Q: The target is an OmpA family protein from an unclassified Flavobacterium, possibly a single domain of it.

Target sequence: KIIYFDLDKSFIRPDDALELVKIVDVMEQNPTMEIDVRSHTDCRQTAAYNAALSDRRAKSTMAWLISKGIAKNRLTGKGYGESQLVNDCGCEPTNQSNCSEEQHQANRRSEFIITKL

Starting binder: GIRPLRRKAERFARELKKSMNASIEVRYNQIIISADTEEDEIKLREAYAAYLDYIAAFDAEAKARGINMDMFFEEDDNGIVRLIIEFSEEDVQ

Structure prediction before any mutation:
Amino acid sequence: KIIYFDLDKSFIRPDDALELVKIVDVMEQNPTMEIDVRSHTDCRQTAAYNAALSDRRAKSTMAWLISKGIAKNRLTGKGYGESQLVNDCGCEPTNQSNCSEEQHQANRRSEFIITKL
Amino acid sequence: GIRPLRRKAERFARELKKSMNASIEVRYNQIIISADTEEDEIKLREAYAAYLDYIAAFDAEAKARGINMDMFFEEDDNGIVRLIIEFSEEDVQ
């Protein structure tokens, strides 16, 4: 499952907390499961800004899971900045984007990858 | 401006301090809440998760003033967990 973020924000949206509950449920049902959180931005800031913002998104996502009782050692996570877009909405070479806000929203996200069962 | 929002964030931080051991640092554009112990780290994370609706409403207030607000966790080099409330002028357009 994927959760999403508002522009320039790294805090969890209330609606996305409902999706995070499902991840907690799955991890509680599978006590040896470990998850890697991979977090991303759209392209509309510098690479350095987006690296930091995406790292904050990963930490916010993990903090929420930890707050619900998931052990820290079951979680890893990092930001990928704008390096892993899900669509053709890159800003290079001109540092501009032709995409709609909805298309950029698809990139402001955290993904959950199972690394151990 | 940032100052009224920063005062609101400081009041929120002081309210949290009633239920945990934490220190509060006020900077021009940030309120930094540092947990004293691992037990207090847990309480900070629980507060963050419990207050998502409040955070969203606070963000809406900031946007109405043309101010970007974000809230996030950091760890320093000594492993101290901090919750940071940060404000900046929005680049609208």

All structures and binding outcomes here are computed predictions, not measurements.

The first round makes the replacement R45->M in the binder's second helix. How does it fare?

A: It ranks higher than the start and becomes the running best. R45 lies against the target's A63, I66 and S67, with its positive charge near the target's K72. Methionine keeps the A63 and I66 contacts and carries no charge, so it probably suits this nonpolar patch while removing a repulsion.

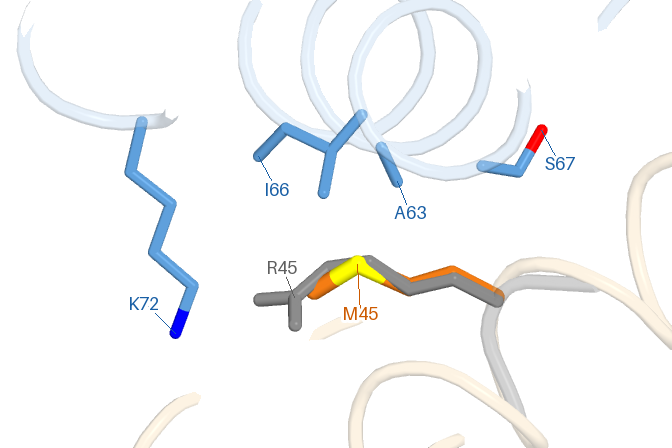
R45->M near the target's A63, I66, S67 and K72, with the old side chain gray, the new one orange and target residues blue. Each close-up shows one of several predicted models, with close polar atoms joined by dashes; some don't hold up in repeat predictions, and the text doesn't count them.

Q: What about A49->V in that helix, with F72->M in the binder's third strand?

A: The pair is predicted to bind more weakly and is dropped. Position 49 still meets the target's W64, position 72 still meets the target's R56, and the binder's M71 gains a backbone hydrogen bond to the target's S10. These contacts do not explain the decline.

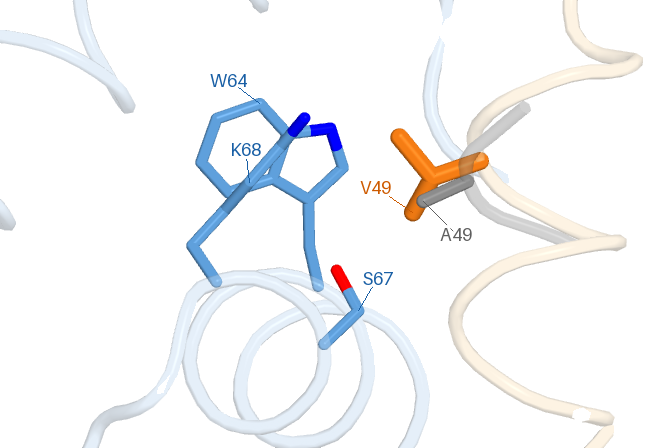
A49->V beside the target's W64, S67 and K68.

Q: And Y48->H, in the second helix?

A: The ranking is essentially unchanged, so Y48 stays. Tyrosine rests against the target's F11 and I12 and hydrogen-bonds to the I12 backbone, whereas the smaller histidine only grazes F11. Those contacts apparently matter less than their appearance suggests.

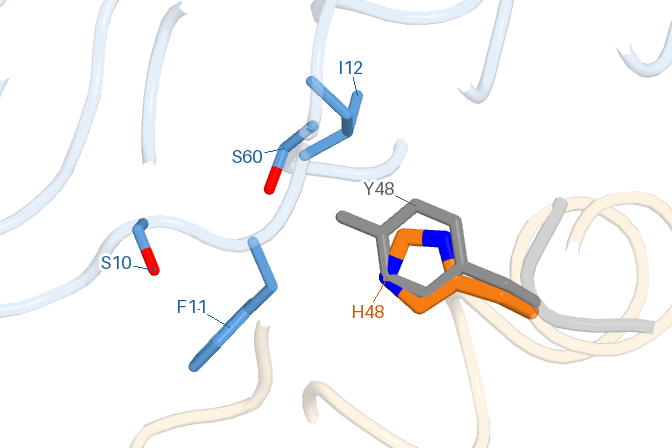
Y48->H with the target's S10, F11, I12 and S60.

Q: The next round combines E38->H, L52->A and D59->P, all in the second helix. What happens?

A: It ranks far lower, and the binder cannot be placed reliably on the target. In the running best, E38 skims the target's K72, L52 covers its I12 and P14, and D59 touches its F11 and forms a salt bridge with its K9. Alanine removes nonpolar bulk, and proline gives up the charge and tends to disrupt helices, but the effects cannot be separated.

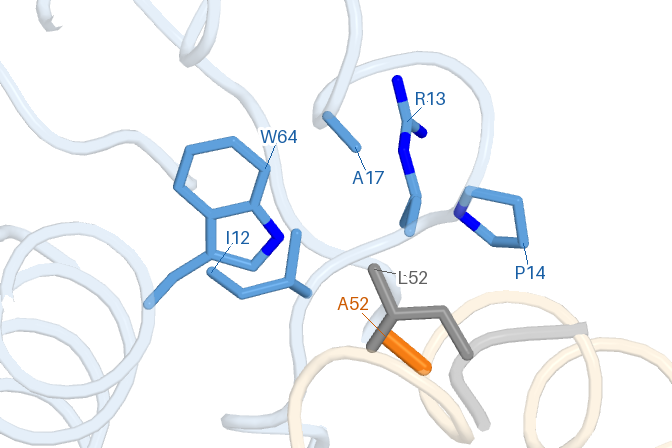
L52->A, with the variant laid onto the earlier design's pose, near the target's I12, P14, A17 and W64.

Q: How about I42->E in the second helix and F73->M in the third strand?

A: Predicted binding is much weaker. I42 lightly touches the target's I66 and K72, while glutamate finds no lasting partner. F73 sits against the target's A63, but methionine merely brushes its K59. The binder's E41 also loses a salt bridge to the target's K72, and its Y48 switches its hydrogen bond from the target's I12 to S60. Either replacement could be unsettling this region.

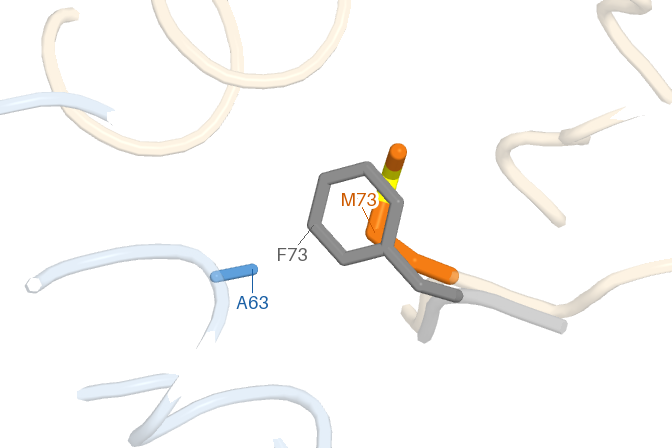
F73->M beside the target's A63.

Q: What do M71->Y and F73->R do together in the third strand?

A: They rank much lower. Tyrosine keeps methionine's contact with the target's F11. Arginine, however, gives up the target's A63 and brings a positive charge near its K72, a plausible source of repulsion. The binder's E41 again loses its salt bridge, and its Y48 leaves F11 for the target's S60 and A63.

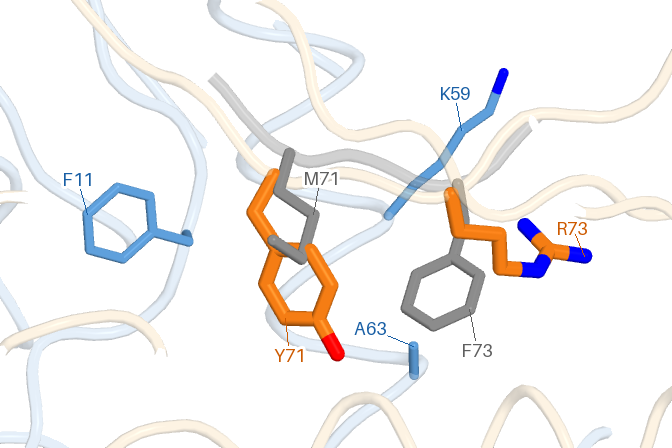
M71->Y and F73->R with the target's F11, K59 and A63.

Q: And the binder's A49->G with F73->N?

A: This variant also falls far below the running best. Glycine keeps only faint contact with the target's W64 and S67, and asparagine with its K59 and A63. Both replacements remove nonpolar surface, and glycine can loosen a helix, so either could contribute.

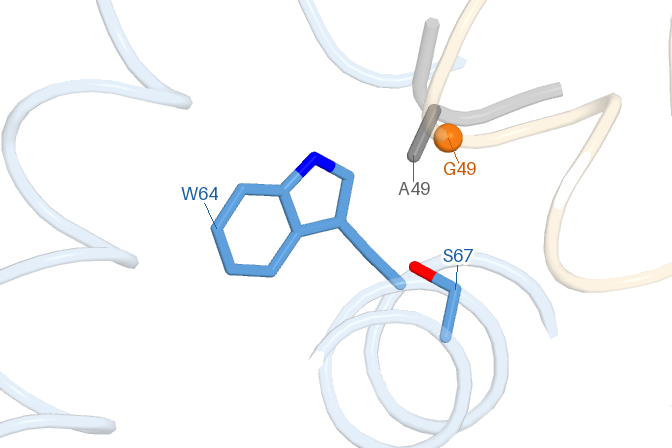
A49->G beside the target's W64 and S67.

Q: What comes of F72->D in the third strand, plus V92->S and Q93->Y in the binder's tail?

A: The design is predicted to bind far more weakly. Aspartate stays against the target's R56, adding a salt bridge to it and a hydrogen bond to the target's S10. Position 92 has no stable contact either way, and position 93 loses the target's D8. The new polar bonds may not repay the loss of a ring against arginine, though the tail changes cloud that inference.

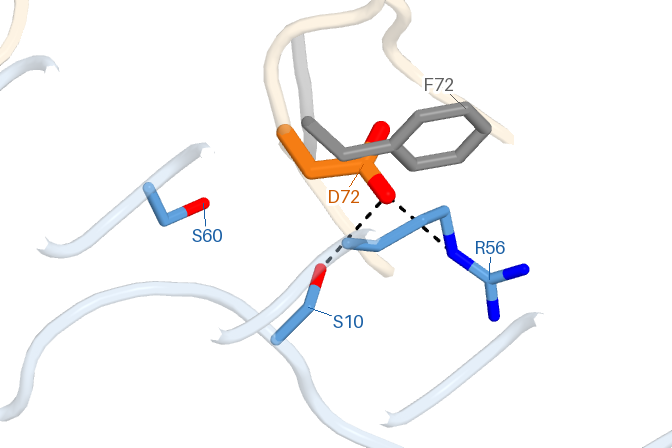
F72->D with the target's S10, R56 and S60.

Q: Next come E38->M and L52->V in the second helix, and M69->R in the third strand. How do they rank?

A: Far lower, with no dependable placement of the binder. Valine is shorter than leucine and may fail to cover the target's I12 and P14. M69 makes a backbone hydrogen bond to the target's K9, so arginine could bring like charges together. Without a trustworthy structure, both ideas are tentative.

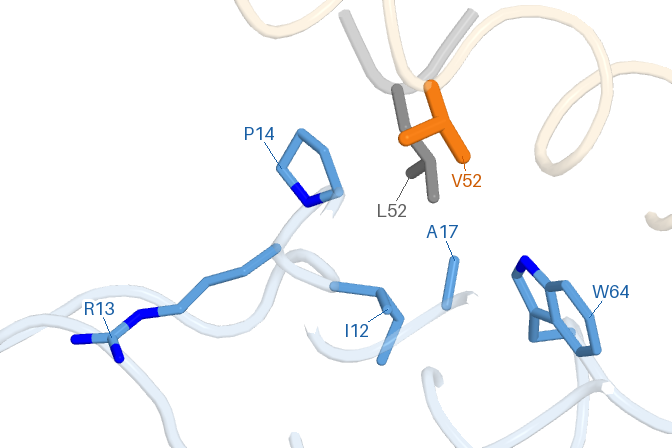
L52->V near the target's I12, P14, A17 and W64.

Q: What about E38->I and E46->R, both in the second helix?

A: The variant ranks about level with the running best and is not kept. Isoleucine loses a slight contact with the target's K72, while arginine meets its S67 as glutamate does. The binder's M69 gains the target's F11, and its E41 loses the K72 salt bridge. This suggests that the bridge is dispensable and that position 46 tolerates either charge.

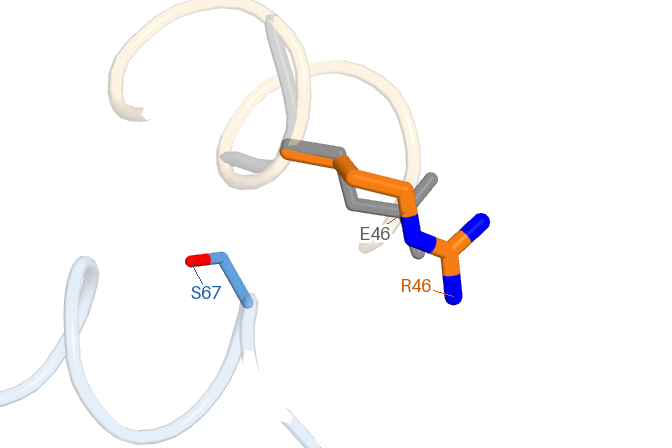
E46->R beside the target's S67.

Q: And the binder's M45->A alone?

A: It ranks lower, so methionine stays. Alanine touches the target's A63 and S67 but no longer reaches I66. Since alanine is also uncharged, methionine's advantage probably includes a nonpolar side chain long enough to cover I66.

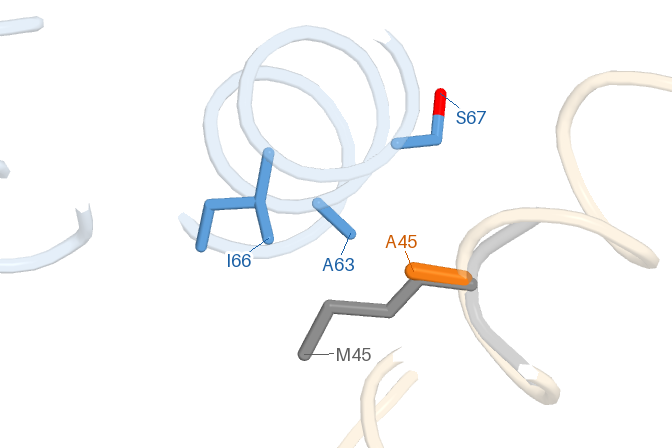
M45->A with the target's A63, I66 and S67.

Q: How do I55->K and A56->R fare in the second helix?

A: Predicted binding weakens sharply. Lysine still lies against the target's F11, but the new arginine loses alanine's contact with the target's P14. The binder shifts: its Y48 leaves F11, its A49 leaves the target's W64, and its M45 picks up the target's M62 and K72. A charge in place of isoleucine may suit F11 poorly, though arginine could share the blame.

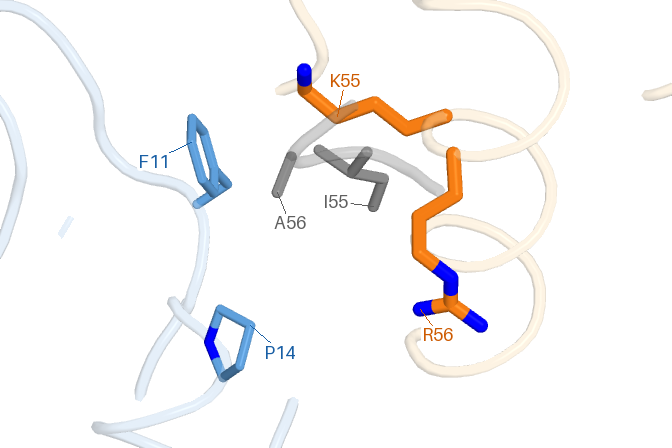
I55->K and A56->R near the target's F11 and P14.

Q: What of E38->P in the second helix, with M71->W and F73->L in the third strand?

A: The combination ranks lower. Proline has no lasting target contact, tryptophan only brushes the target's S10, F11 and S60, and leucine only skims its K59 and A63. Every replacement of F73 so far loosens the A63 contact, hinting that phenylalanine fits best, although none is tested alone.

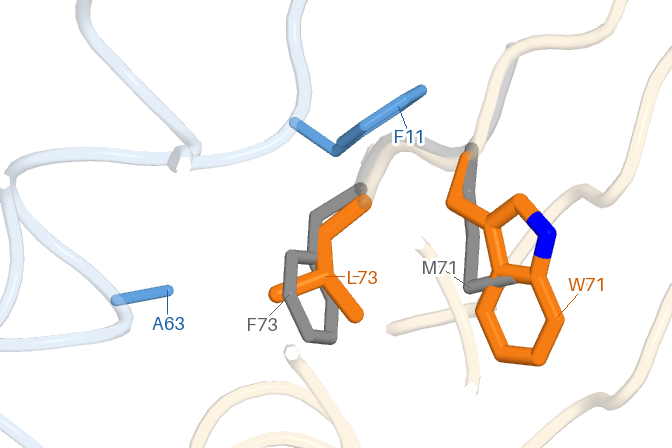
M71->W and F73->L with the target's F11 and A63.

Q: And the binder's L52->Y by itself?

A: It is predicted to bind much more weakly. Tyrosine keeps the target's P14 and reaches its A17 but loses I12. Variants with smaller residues here also do badly, so leucine's size and shape seem well matched to the surface formed by I12 and P14.

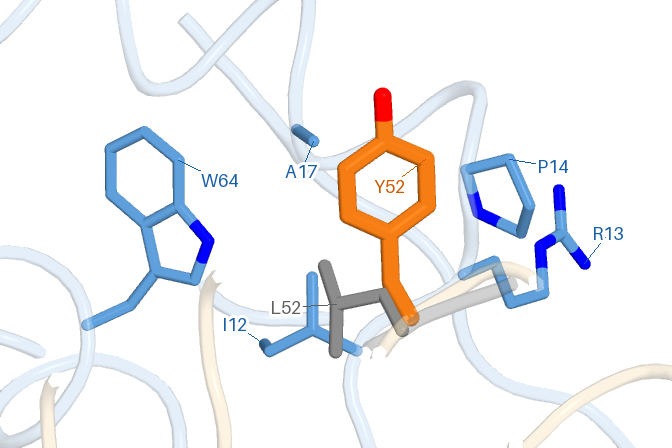
L52->Y near the target's I12, P14, A17 and W64.

Q: What does the binder's E46->D do?

A: It lowers the ranking. Aspartate has the same charge but is one carbon shorter, and it hardly reaches the target's S67. As the long arginine is tolerated here, reach probably matters more than charge.

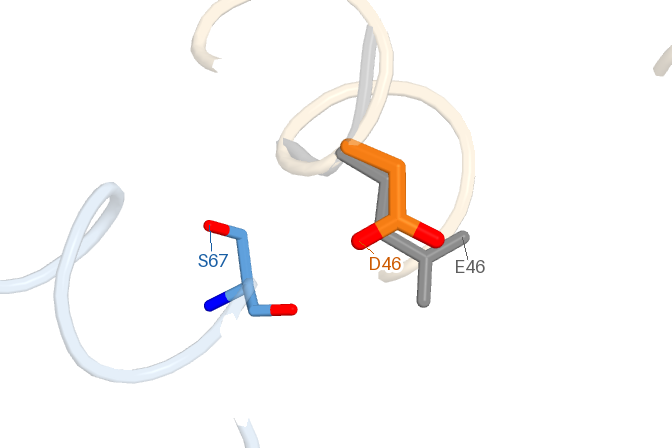
E46->D beside the target's S67.

Q: How about D53->R in the second helix with M71->W in the third strand?

A: This pair ranks higher and becomes the running best. Arginine touches the target's P14, as aspartate does. Position 71 exchanges its contact with the target's F11 for a backbone hydrogen bond to S10. Any residue but proline could offer the same backbone groups, and W71 also appears in a lower-ranked variant, so the source of the gain is unclear.

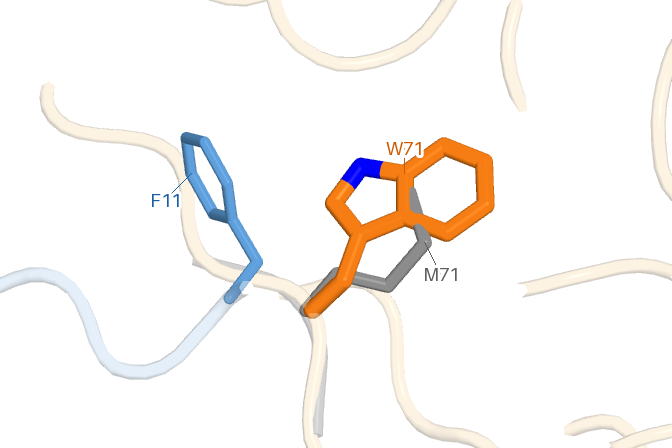
M71->W beside the target's F11.

Q: What happens with Y48->W and K63->D in the second helix?

A: The design drops far down the ranking. Tryptophan touches the target's F11, I12, S60 and W64 but lacks tyrosine's hydrogen bond to the I12 backbone. Aspartate turns a glancing contact with the target's K9 into a salt bridge. Meanwhile, the binder's L52 loses the target's P14. Since the smaller histidine is tolerated at 48, crowding by tryptophan is a plausible cause, though it is not isolated.

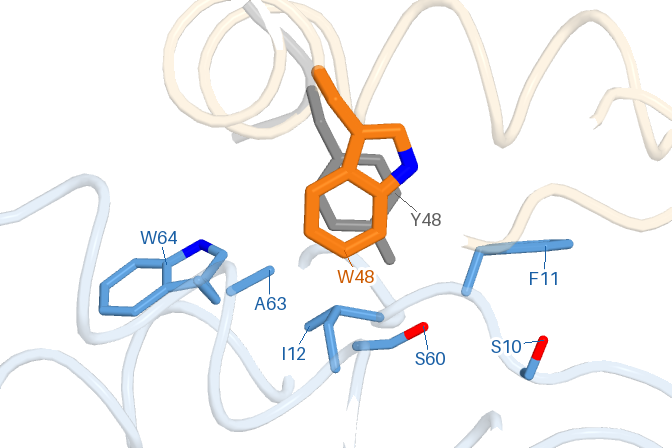
Y48->W with the target's F11, I12, S60 and W64.

Q: And the binder's A49->W alone?

A: Much weaker binding is predicted. Both residues touch the target's W64, so the contacts reveal little. The likely problem is too little room for a large ring system. The valine and glycine variants also rank lower, consistent with a space suited to alanine.

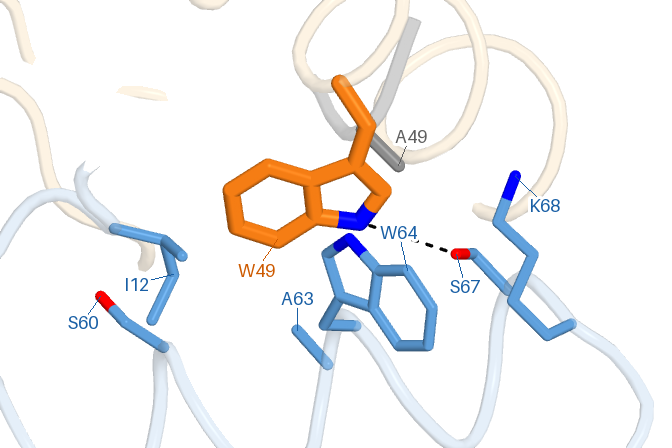
A49->W near the target's I12, A63, W64 and S67.

Q: What do E46->Q, Y51->N and A56->K do in the second helix?

A: Together they are predicted to bind more tightly, and all are carried forward. Glutamine keeps glutamate's length and its contact with the target's S67. Position 51 has no stable target contact before or after. Lysine retains the target's P14 and adds a salt bridge to its D6. That bridge may help, but it is not tested alone, and the earlier variant with arginine here, alongside I55->K, does not form it.

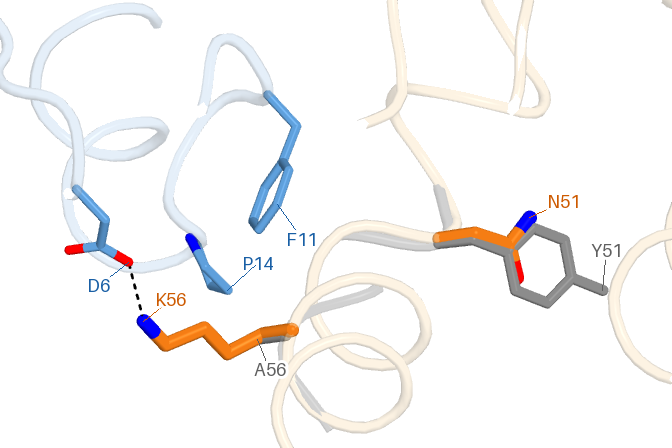
A56->K and Y51->N, with the target's D6, F11 and P14.

Q: Which design is best overall?

A: The one just described. It carries R45->M, E46->Q, Y51->N, D53->R, A56->K and M71->W, ranks far higher than the start, and has a confidently predicted interface.

Final binder: GIRPLRRKAERFARELKKSMNASIEVRYNQIIISADTEEDEIKLMQAYAANLRYIKAFDAEAKARGINMDWFFEEDDNGIVRLIIEFSEEDVQ

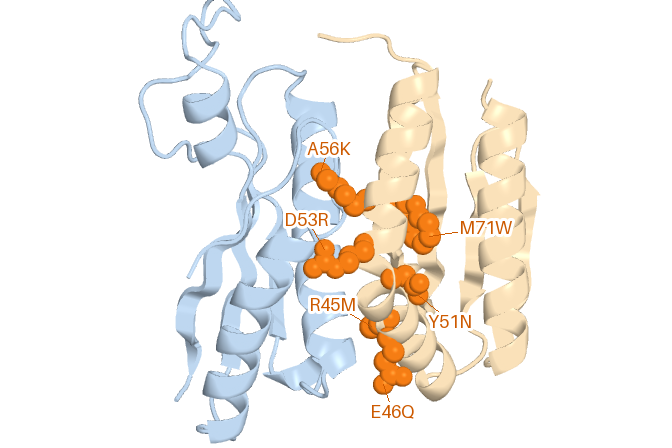
The final complex, with the target pale blue, the binder pale orange and the side chains that differ from the start as orange spheres.

Q: What does this target want from a binder?

A: The predictions favor closely fitted nonpolar side chains along the binder's second helix. The clearest cases are a long, uncharged M45 over the target's A63 and I66, a small A49 against its W64, and L52 across its I12 and P14. Position 46 seems to need enough length to reach the target's S67, and position 48 accepts tyrosine or histidine beside its F11. The binder's I55 also covers F11, while its K56 and D59 pair with the target's D6 and K9, although their separate contributions are unknown.

In the third strand, the binder's N68 through W71 hydrogen-bond to the target's K9 to F11 loop, largely through backbone atoms. The predictions also favor keeping the binder's F72 against the target's R56 and its F73 against the target's A63, on evidence from combined replacements.

They disfavor bulky rings at binder positions 49 and 52, shortened side chains at 45 and 46, and probably tryptophan at 48 or positive charge at 45 and 73, near the target's K72. Variants that add a salt bridge can still rank far lower, so preserving the nonpolar fit appears to come first.